# A nanobody against the Geobacter HIRAN domain protein

The nanobody covers a surface of the Geobacter HIRAN domain protein made mostly of loops, with smaller contributions from helix and strand. The patch mixes aromatic rings with charged and polar side chains. All complexes described here are computer models, and every binding outcome is a prediction drawn from them, not a measurement.

Target sequence: MIGRRDFFKVLGLAALIPAAPLKPASAGRRIDLLEVHIAGFQYHEGMSAGVFSMLKRGGELCLRREPDNPYDPFAIAMETQAGNKLGYLPRRINGIPAAILDQGVTTRAEIVEIDALAPPWERVLVRVWQEV

Starting nanobody: QVQLVESVGGLVQPGDSLRLSCAASGPTFNTYPMAWFRQVPGKEREFVSHITSDGGTYYADSVEGRFTISRDSAKRTVYLQMNTLAPEDTAAYYCAAFLFPGYFSGDVEDVDSWGQGTLVTVSS

Predicted starting complex, target first:
């Protein structure tokens, strides 16, 4: 089922940094922000067998801001490490993650589940997290 | 910005067929991705069928094999052919359009434009 929970983890992110090691150590802590299915998967490169076959549970995805997107200035594309666009972070929850990314905070994503038999918009579940 | 006008629904018997249509009007755009949703009184509006801008079709499990979504791009009209109707298909049916296909997730909050809704009643 689609993970529509926008847990307020994003708002609690800063509160979860107890020791203020200034320059974060190279081994930063991981704070999970949200879990969502890739929106619009049916319109992008993951529909090809070549790209889809490379998607694996635990695989890392890149988050790319699209501030010039003509439909949504808060758009965040999700891409493979090879640059294949898979879709977007759902619009209804992208505002806070977009602000975090625009502030230069390292924000990453990983594939949690793949269900090849689901409708495209329920096919790939992703966890978005922040390194602190 | 886009206006959606649905055909009149109807009262039918179990096993009957009915075809709904939805015409899009307003400023000229490329063919929009379109969908049908339905709402049983007292329940949330739920996904029924989706057609992409390039013609791909998708269905909720409850209607797959019985319903067919199609498009006439020249008329900017989307159709829902409903076959083998059962009482559980009784609902208000809504046409929906999406300006940016990259956000489709099957959720009502993704919809940019709704039709007025049309009632389909299947007698029990």
């Amino acid at each position: 089922m689609i993970g529509r929970r926008d847990f307020f983890k994003v708002l609690g992110l800063a509160a979860l940094i107890p020791a203020a090691p200034l320059k974060p150590a190279s081994a930063g802590r991981r704070i999970d922000l949200l879990e969502v299915h890739i929106a619009g998967f049916q319109y992008h490169e993951g529909m090809s067998a070549g790209v889809f076959s490379m998607l694996k549970r635990g695989g890392e995805l890149c988050l790319r801001r699209e501030p010039d997107n003509p439909y949504d200035p808060f758009a965040i594309a999700m891409e493979t490490q090879a640059g294949n666009k898979l879709g977007y972070l759902p619009r209804r929850i992208n505002g806070i993650p977009a602000a975090i990314l625009d502030q230069g905070v390292t924000t990453r994503a990983e594939i949690v589940e793949i269900d090849a038999l689901a409708p495209p918009w329920e096919r790939v579940l992703v966890r978005v997290w922040q390194e602190v | 910005q886009v206006q959606l006008v649905e055909s009149v629904g109807g009262l039918v018997q179990p096993g009957d067929s009915l075809r709904l249509s939805c015409a899009a009007s307003g400023p000229t755009f490329n063919t929009y991705p379109m969908a049908w949703f339905r709402q049983v009184p007292g329940k949330e509006r739920e996904f029924v069928s989706h057609i992409t801008s390039d013609g791909g079709t998708y269905y909720a499990d409850s209607v797959e094999g019985r319903f067919t979504i199609s498009r006439d791009s020249a008329k900017r009209t989307v159709y829902l052919q409903m076959n083998t109707l059962a009482p559980e298909d009784t609902a208000a049916y809504y046409c929906a359009a999406f300006l940016f296909p990259g956000y489709f997730s099957g959720d009502v909050e993704d919809v940019d434009s709704w039709g007025q809704g049309t009632l389909v009643t299947v007698s029990s």

Residues are numbered sequentially along each chain, not by an antibody scheme. The binder's CDR3 loop supplies most of the starting interface. Its Phe100 and Tyr103 both rest against target Tyr88, the backbones of its Gly102 and Phe104 hydrogen-bond to that of target Gly40, and its acidic end meets target Arg91 and Arg92. CDR2 and framework Phe47 together cover target Gln42, Tyr43, Pro120 and Trp121.

All substitutions are in the binder. Each mutant is compared with the baseline, the best design so far, which is initially the starting nanobody.

## Thr52Leu, Leu99Val and Ser105Gly

The mutant carrying Thr52Leu, Leu99Val and Ser105Gly ranks worse and is not kept. In CDR2, Leu52 retains threonine's contact with target Tyr43 and also reaches Gln42. In CDR3, Val99 sits more firmly against target Tyr71, while Gly105 gives up a faint contact with target Arg92. Binder Asp110 loses its backbone hydrogen bond to target Arg91, which may outweigh the added packing.

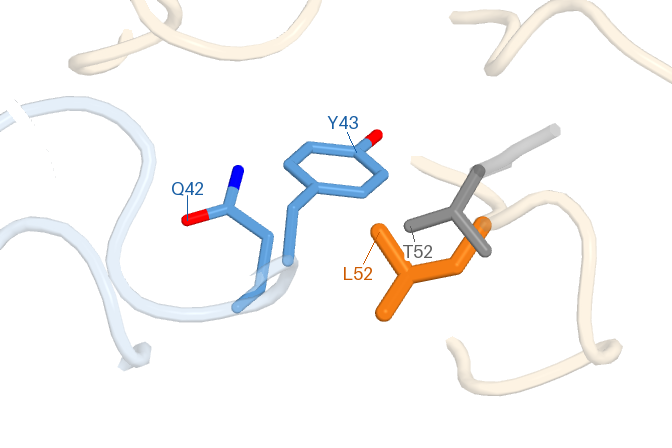
Thr52Leu beside target Gln42 and Tyr43, with the old side chain in gray, the new one in orange and target residues in blue. Here and below, any dashes link polar atoms that lie close in one sampled model; the text goes by what most predictions agree on, which may be fewer bonds.

## Pro33Lys and Pro101Leu

Pro33Lys with Pro101Leu gives a large predicted loss. In the baseline, Pro33 of CDR1 grazes target Tyr43 and Pro101 of CDR3 lies against it. The mutant cannot be placed reliably on the target, so its contacts are unknown. Proline restricts the backbone, and removing both may loosen the loops.

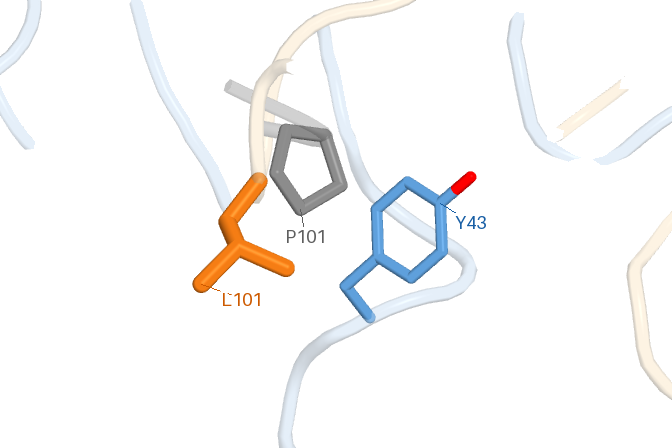
Pro101Leu next to target Tyr43.

## Tyr58His, Pro101Met and Asp107Ser

Together, Tyr58His, Pro101Met and Asp107Ser come out far behind in the prediction, with no dependable bound model. Tyr58 in CDR2 normally covers target Pro120 and Trp121, which a smaller, more polar histidine may do less well. The mutant also replaces the proline against target Tyr43 and an aspartate near target Arg92, so the cause is unresolved.

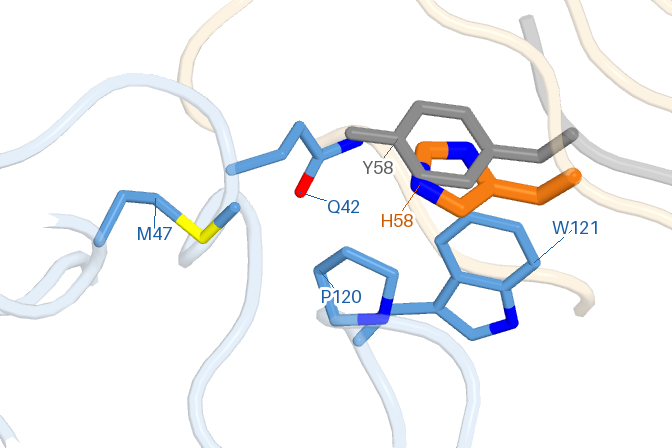
Tyr58His among target Gln42, Met47, Pro120 and Trp121.

## Thr52Ile, Tyr103Asp and Gly106Val

Combining Thr52Ile, Tyr103Asp and Gly106Val is predicted to be harmful. Binder Tyr103 hydrogen-bonds to target Asp72 and lies against Asp72, Tyr88 and Arg91; aspartate trades all this for a salt bridge to Arg91. Binder Asp110 again loses its backbone bond to that arginine. Ile52 and His50 gain packing against target Gln42, and Val106 against target Trp121, but this apparently cannot make up for what is lost.

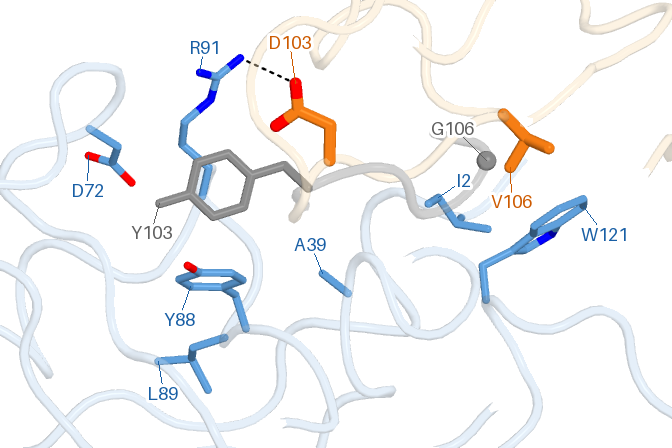
Tyr103Asp and Gly106Val with target Asp72, Tyr88, Arg91 and Trp121.

## Pro33Val, Phe100Leu and Gly102Arg

With Pro33Val, Phe100Leu and Gly102Arg, the design ranks far worse and its placement is uncertain. Leucine removes the ring that binder Phe100 sets against target Tyr71 and Tyr88. Arg102 brings positive charge toward a site that already holds arginines, and Val33 replaces the proline near target Tyr43. Any of these could contribute.

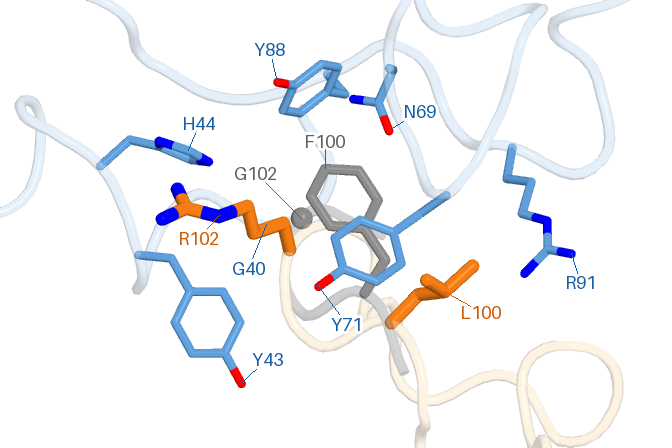
Gly102Arg and Phe100Leu with target Gly40, Tyr43, Tyr71, Tyr88 and Arg91.

## Tyr103Val, Phe104Ile and Gly106Ile

Tyr103Val, Phe104Ile and Gly106Ile are predicted to be severely damaging as a set, and no credible complex emerges. In the baseline, Tyr103 spans target Asp72, Tyr88 and Arg91, while Phe104 leans on target Trp121 and Gly106 just brushes it. Beta-branched side chains lack flat ring faces and may also distort the backbone that pairs with target Gly40.

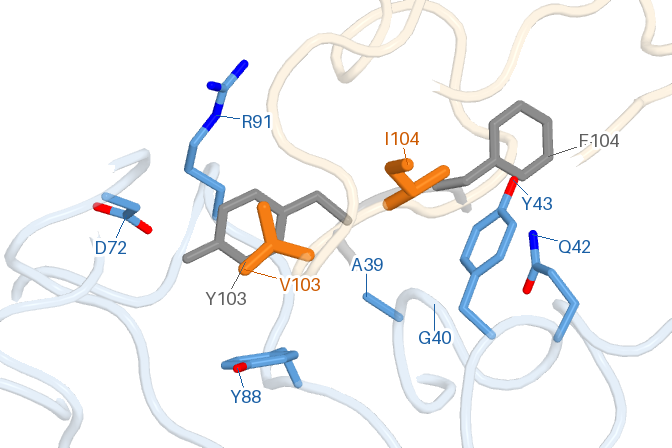
Tyr103Val and Phe104Ile with target Gly40, Gln42, Asp72, Tyr88 and Arg91.

## Gly102Thr, Phe104Leu and Asp112Tyr

Gly102Thr, Phe104Leu and Asp112Tyr bring a large predicted loss. They alter both binder residues whose backbones pair with target Gly40 and remove the charge that Asp112 offers target Arg91. Without a trustworthy model of the mutant complex, it is unclear which contacts survive.

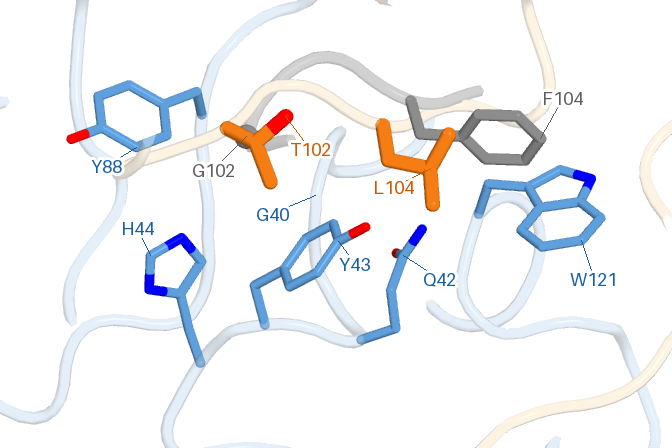
Phe104Leu and Gly102Thr near target Gly40, Tyr43, His44 and Trp121.

## Phe104Ile and Asp110Glu

The pair Phe104Ile and Asp110Glu ranks far worse and finds no well-defined position on the target. Binder Asp110 bonds to target Arg91 through its backbone, and glutamate preserves both backbone and charge. Suspicion therefore falls more on the loss of the ring against target Trp121, although neither substitution is tested alone.

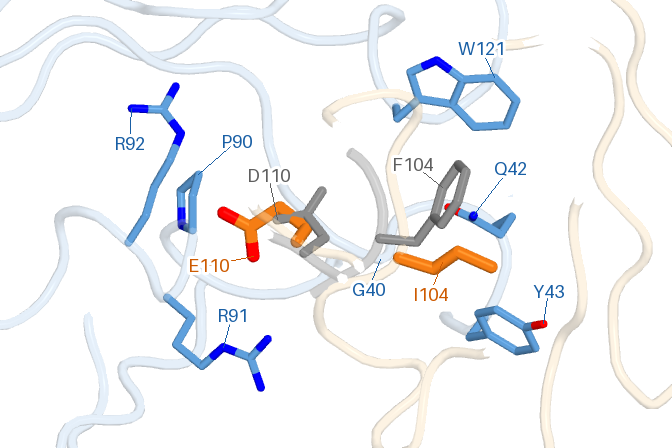
Phe104Ile and Asp110Glu with target Gly40, Arg91, Arg92 and Trp121.

## Ser53Gly, Phe104Tyr and Asp110Arg

Ser53Gly, Phe104Tyr and Asp110Arg leave the mutant far behind in the prediction, with its contacts undetermined. Ser53 in CDR2 only skims target Tyr43. Tyr104 keeps a ring but adds a hydroxyl that may fit poorly near target Trp121, and Arg110 may be repelled by target Arg91 and Arg92.

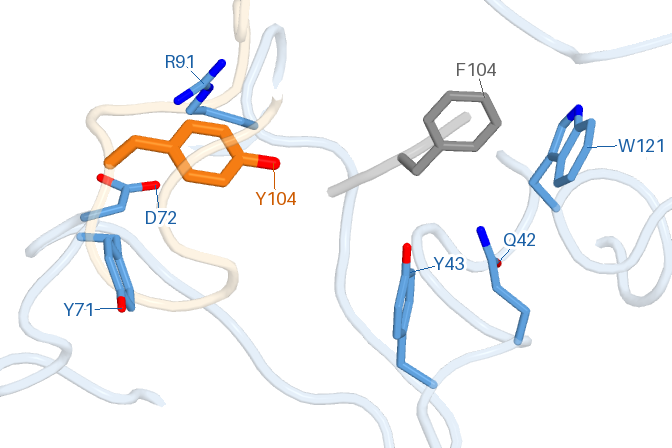
Phe104Tyr, with the mutant laid onto the baseline's pose, among target Gln42, Tyr43, Arg91 and Trp121.

## Pro101Leu, Gly102Tyr and Phe104Tyr

The combination of Pro101Leu, Gly102Tyr and Phe104Tyr is predicted to be very harmful. It enlarges every one of these side chains in the short stretch that meets target Tyr43, Gly40 and Trp121. The loop may change shape, but the modelled complex is too uncertain to show this.

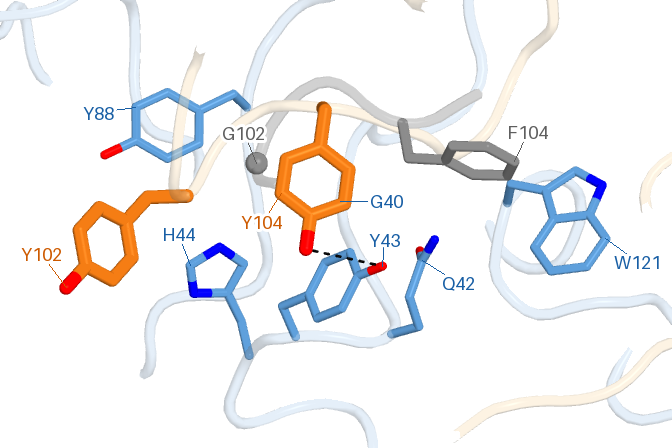
Phe104Tyr and Gly102Tyr beside target Gly40, Tyr43, His44 and Trp121.

## Phe100Leu and Phe104Leu

Phe100Leu plus Phe104Leu produces a large predicted loss and no reliable binding geometry. The original rings meet target Tyr71 and Tyr88 at position 100, and target Trp121 at position 104. Since leucine is also hydrophobic, the result suggests that at least one position needs the size or flatness of an aromatic ring.

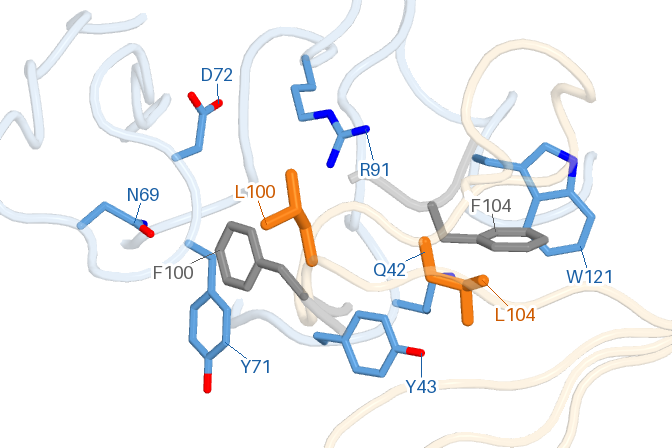
Phe104Leu and Phe100Leu with target Gln42, Asn69, Tyr71 and Trp121.

## Gly102Arg, Tyr103Phe and Phe104Ile

A mutant with Gly102Arg, Tyr103Phe and Phe104Ile ranks far worse and cannot be positioned with confidence. Phe103 lacks the hydroxyl that can bond to target Asp72, and its altered neighbours are the residues that pair with target Gly40. Both Arg102 and Ile104 occur in earlier large losses, so this says little about the hydroxyl itself.

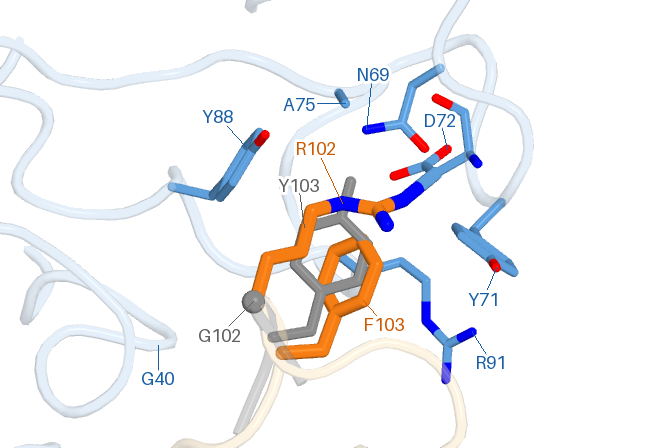
Tyr103Phe and Gly102Arg with target Gly40, Asp72, Tyr88 and Arg91.

## Thr52Arg, Tyr58Phe and Leu99Asn

Introducing Thr52Arg, Tyr58Phe and Leu99Asn is predicted to be highly damaging, and the bound arrangement is unresolved. A long cation replaces the threonine against target Tyr43, the ring over target Pro120 and Trp121 loses its hydroxyl, and a leucine near target Tyr71 gives way to a polar residue. The baseline contacts do not single out a cause.

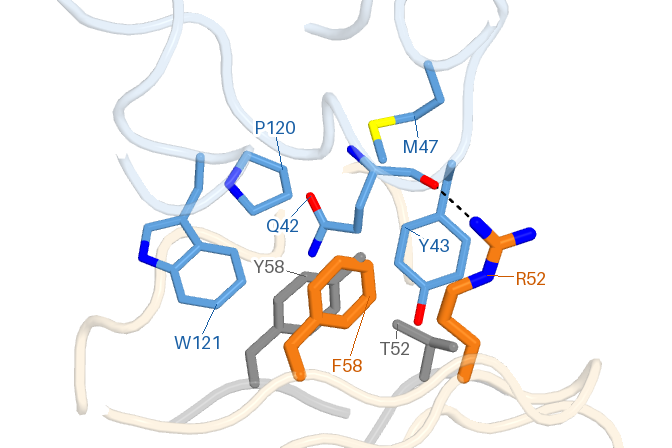
Tyr58Phe and Thr52Arg with target Gln42, Tyr43, Pro120 and Trp121.

## Thr52Arg, Leu99Asn and Asp107Gly

Thr52Arg and Leu99Asn, now with Asp107Gly, come out behind in the prediction, so the starting nanobody is still the baseline. Arg52 lies along target Gln42 and Tyr43 and hydrogen-bonds to the Gln42 backbone. Asn99, like leucine, only grazes target Tyr71, and Gly107 loses a faint contact with target Arg92. These changes do not readily explain the loss. The previous mutant fares worse still, hinting that the hydroxyl of binder Tyr58 matters, though the two also differ at position 107.

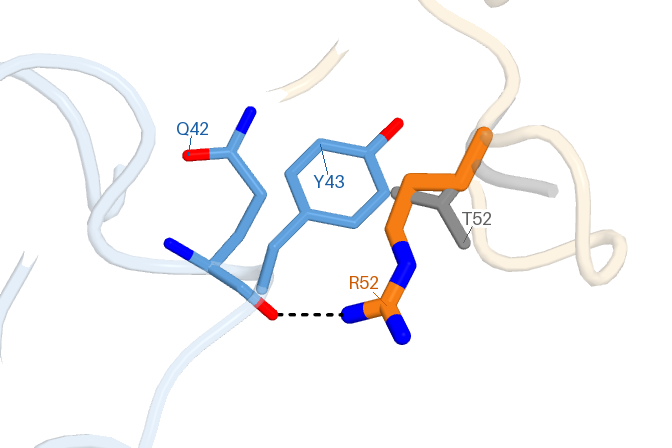
Thr52Arg beside target Gln42 and Tyr43.

## Gly102Trp, Glu109Trp and Asp112Gln

The mutant carrying Gly102Trp, Glu109Trp and Asp112Gln ranks better and becomes the baseline. Trp102 exchanges glycine's backbone bond to target Gly40 for one to His44 and lays its ring against target Tyr43. Trp109 takes over glutamate's contact with target Arg92, a plausible partner for an electron-rich ring. Gln112 gives up the salt bridge to target Arg91.

Neighbouring contacts shift too. Binder Pro101 moves from target Tyr43 to Tyr71, and binder Tyr103 leaves target Asp72 to contact Ala39 and hydrogen-bond to the Arg91 backbone. Broader aromatic packing may outweigh the lost polar contacts, but the credit belongs to the set.

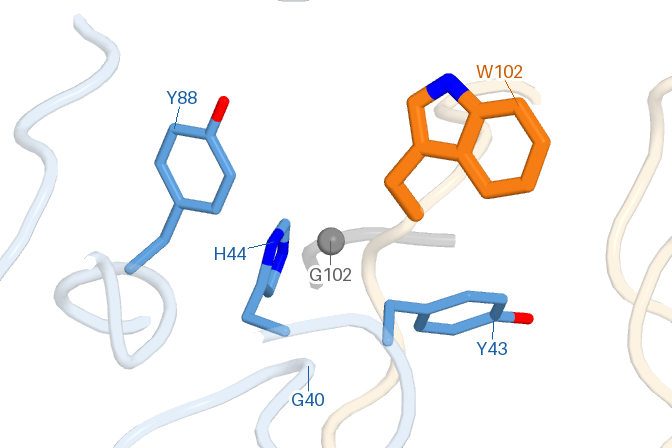
Gly102Trp among target Gly40, Tyr43, His44 and Tyr88.

## Trp102Ala and Asp107Arg

Trp102Ala with Asp107Arg gives a large predicted loss against the new baseline, yields no convincing complex and is dropped. Alanine cannot reproduce the tryptophan's coverage of target Tyr43. In this baseline, binder Asp107 forms a salt bridge with target Arg92, so arginine probably turns attraction into repulsion. Either change, or both, could be responsible.

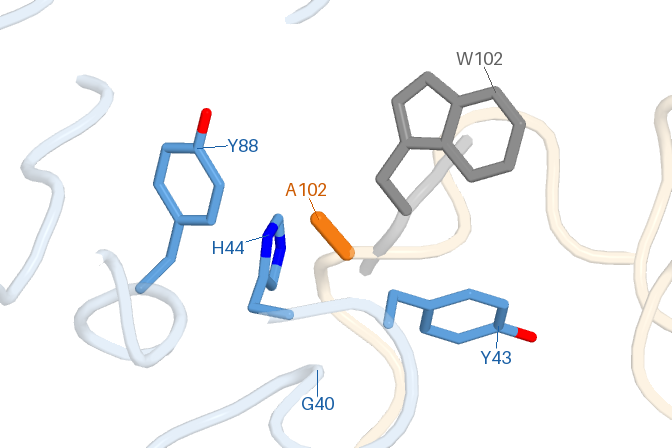
Trp102Ala with target Gly40, Tyr43, His44 and Tyr88.

## Thr31Ile and Asp107Tyr

Thr31Ile and Asp107Tyr come out ahead in the prediction, and both are carried forward. Tyr107 gives up the salt bridge to target Arg92 to lie against target Trp121 and Glu122, hydrogen-bonding to the latter. In CDR1, Ile31 just reaches target Tyr71, whereas threonine has no lasting target contact. Binder Phe104, Ser105 and Trp109 also gain packing against target Gln42, Trp121 and Pro90, respectively. The contacts suggest that Tyr107 contributes more, but it is not tested alone.

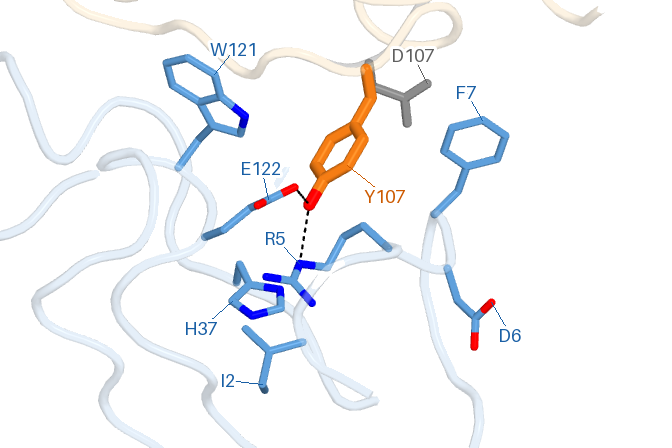
Asp107Tyr near target His37, Trp121 and Glu122.

## Thr31Ile, Gly102Trp, Asp107Tyr, Glu109Trp and Asp112Gln together

The best design overall carries these five substitutions. It ranks far better than the starting nanobody, and its interface is predicted with confidence.

Final nanobody: QVQLVESVGGLVQPGDSLRLSCAASGPTFNIYPMAWFRQVPGKEREFVSHITSDGGTYYADSVEGRFTISRDSAKRTVYLQMNTLAPEDTAAYYCAAFLFPWYFSGYVWDVQSWGQGTLVTVSS

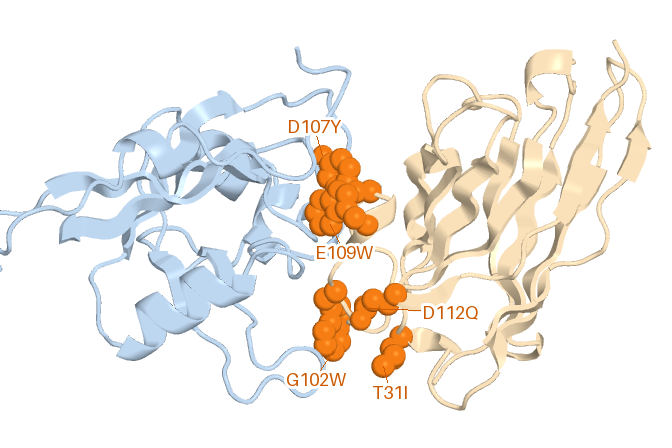
The whole final complex, with the target in pale blue, the binder in pale orange and side chains that differ from the start as orange spheres.

The predictions favor an aromatic CDR3 spread across the target's rings and arginines. Its core is Phe100 against target Tyr71 and Tyr88, Tyr103 against target Tyr88, Pro90 and Arg91, and Phe104 against target Gln42 and Trp121, with its backbone bonded to target Gly40. Around that core, they favor Trp102 on target Tyr43, Tyr107 on target Trp121 and Glu122, and Trp109 on target Pro90 and Arg92. Binder Asp110 supplies a negative charge and a backbone hydrogen bond for target Arg91, while the acids at binder positions 107, 109 and 112 can be replaced.

Outside CDR3, the favored design keeps Phe47 and Tyr58 against target Trp121, His50 bonded to target Gln42, and a compact Thr52 against target Tyr43.

The predictions disfavor aliphatic replacements for the core rings, aspartate at binder position 103, and every tested alternative to Phe104, even tyrosine. Mutants that enlarge Thr52, replace Tyr58, remove Pro33 or Pro101, or put arginine at 102, 107 or 110 also fall behind. Because every mutant combines substitutions, these preferences are inferences, and a position that appears in several losses, as 102 does, may still accept a different side chain in a different combination.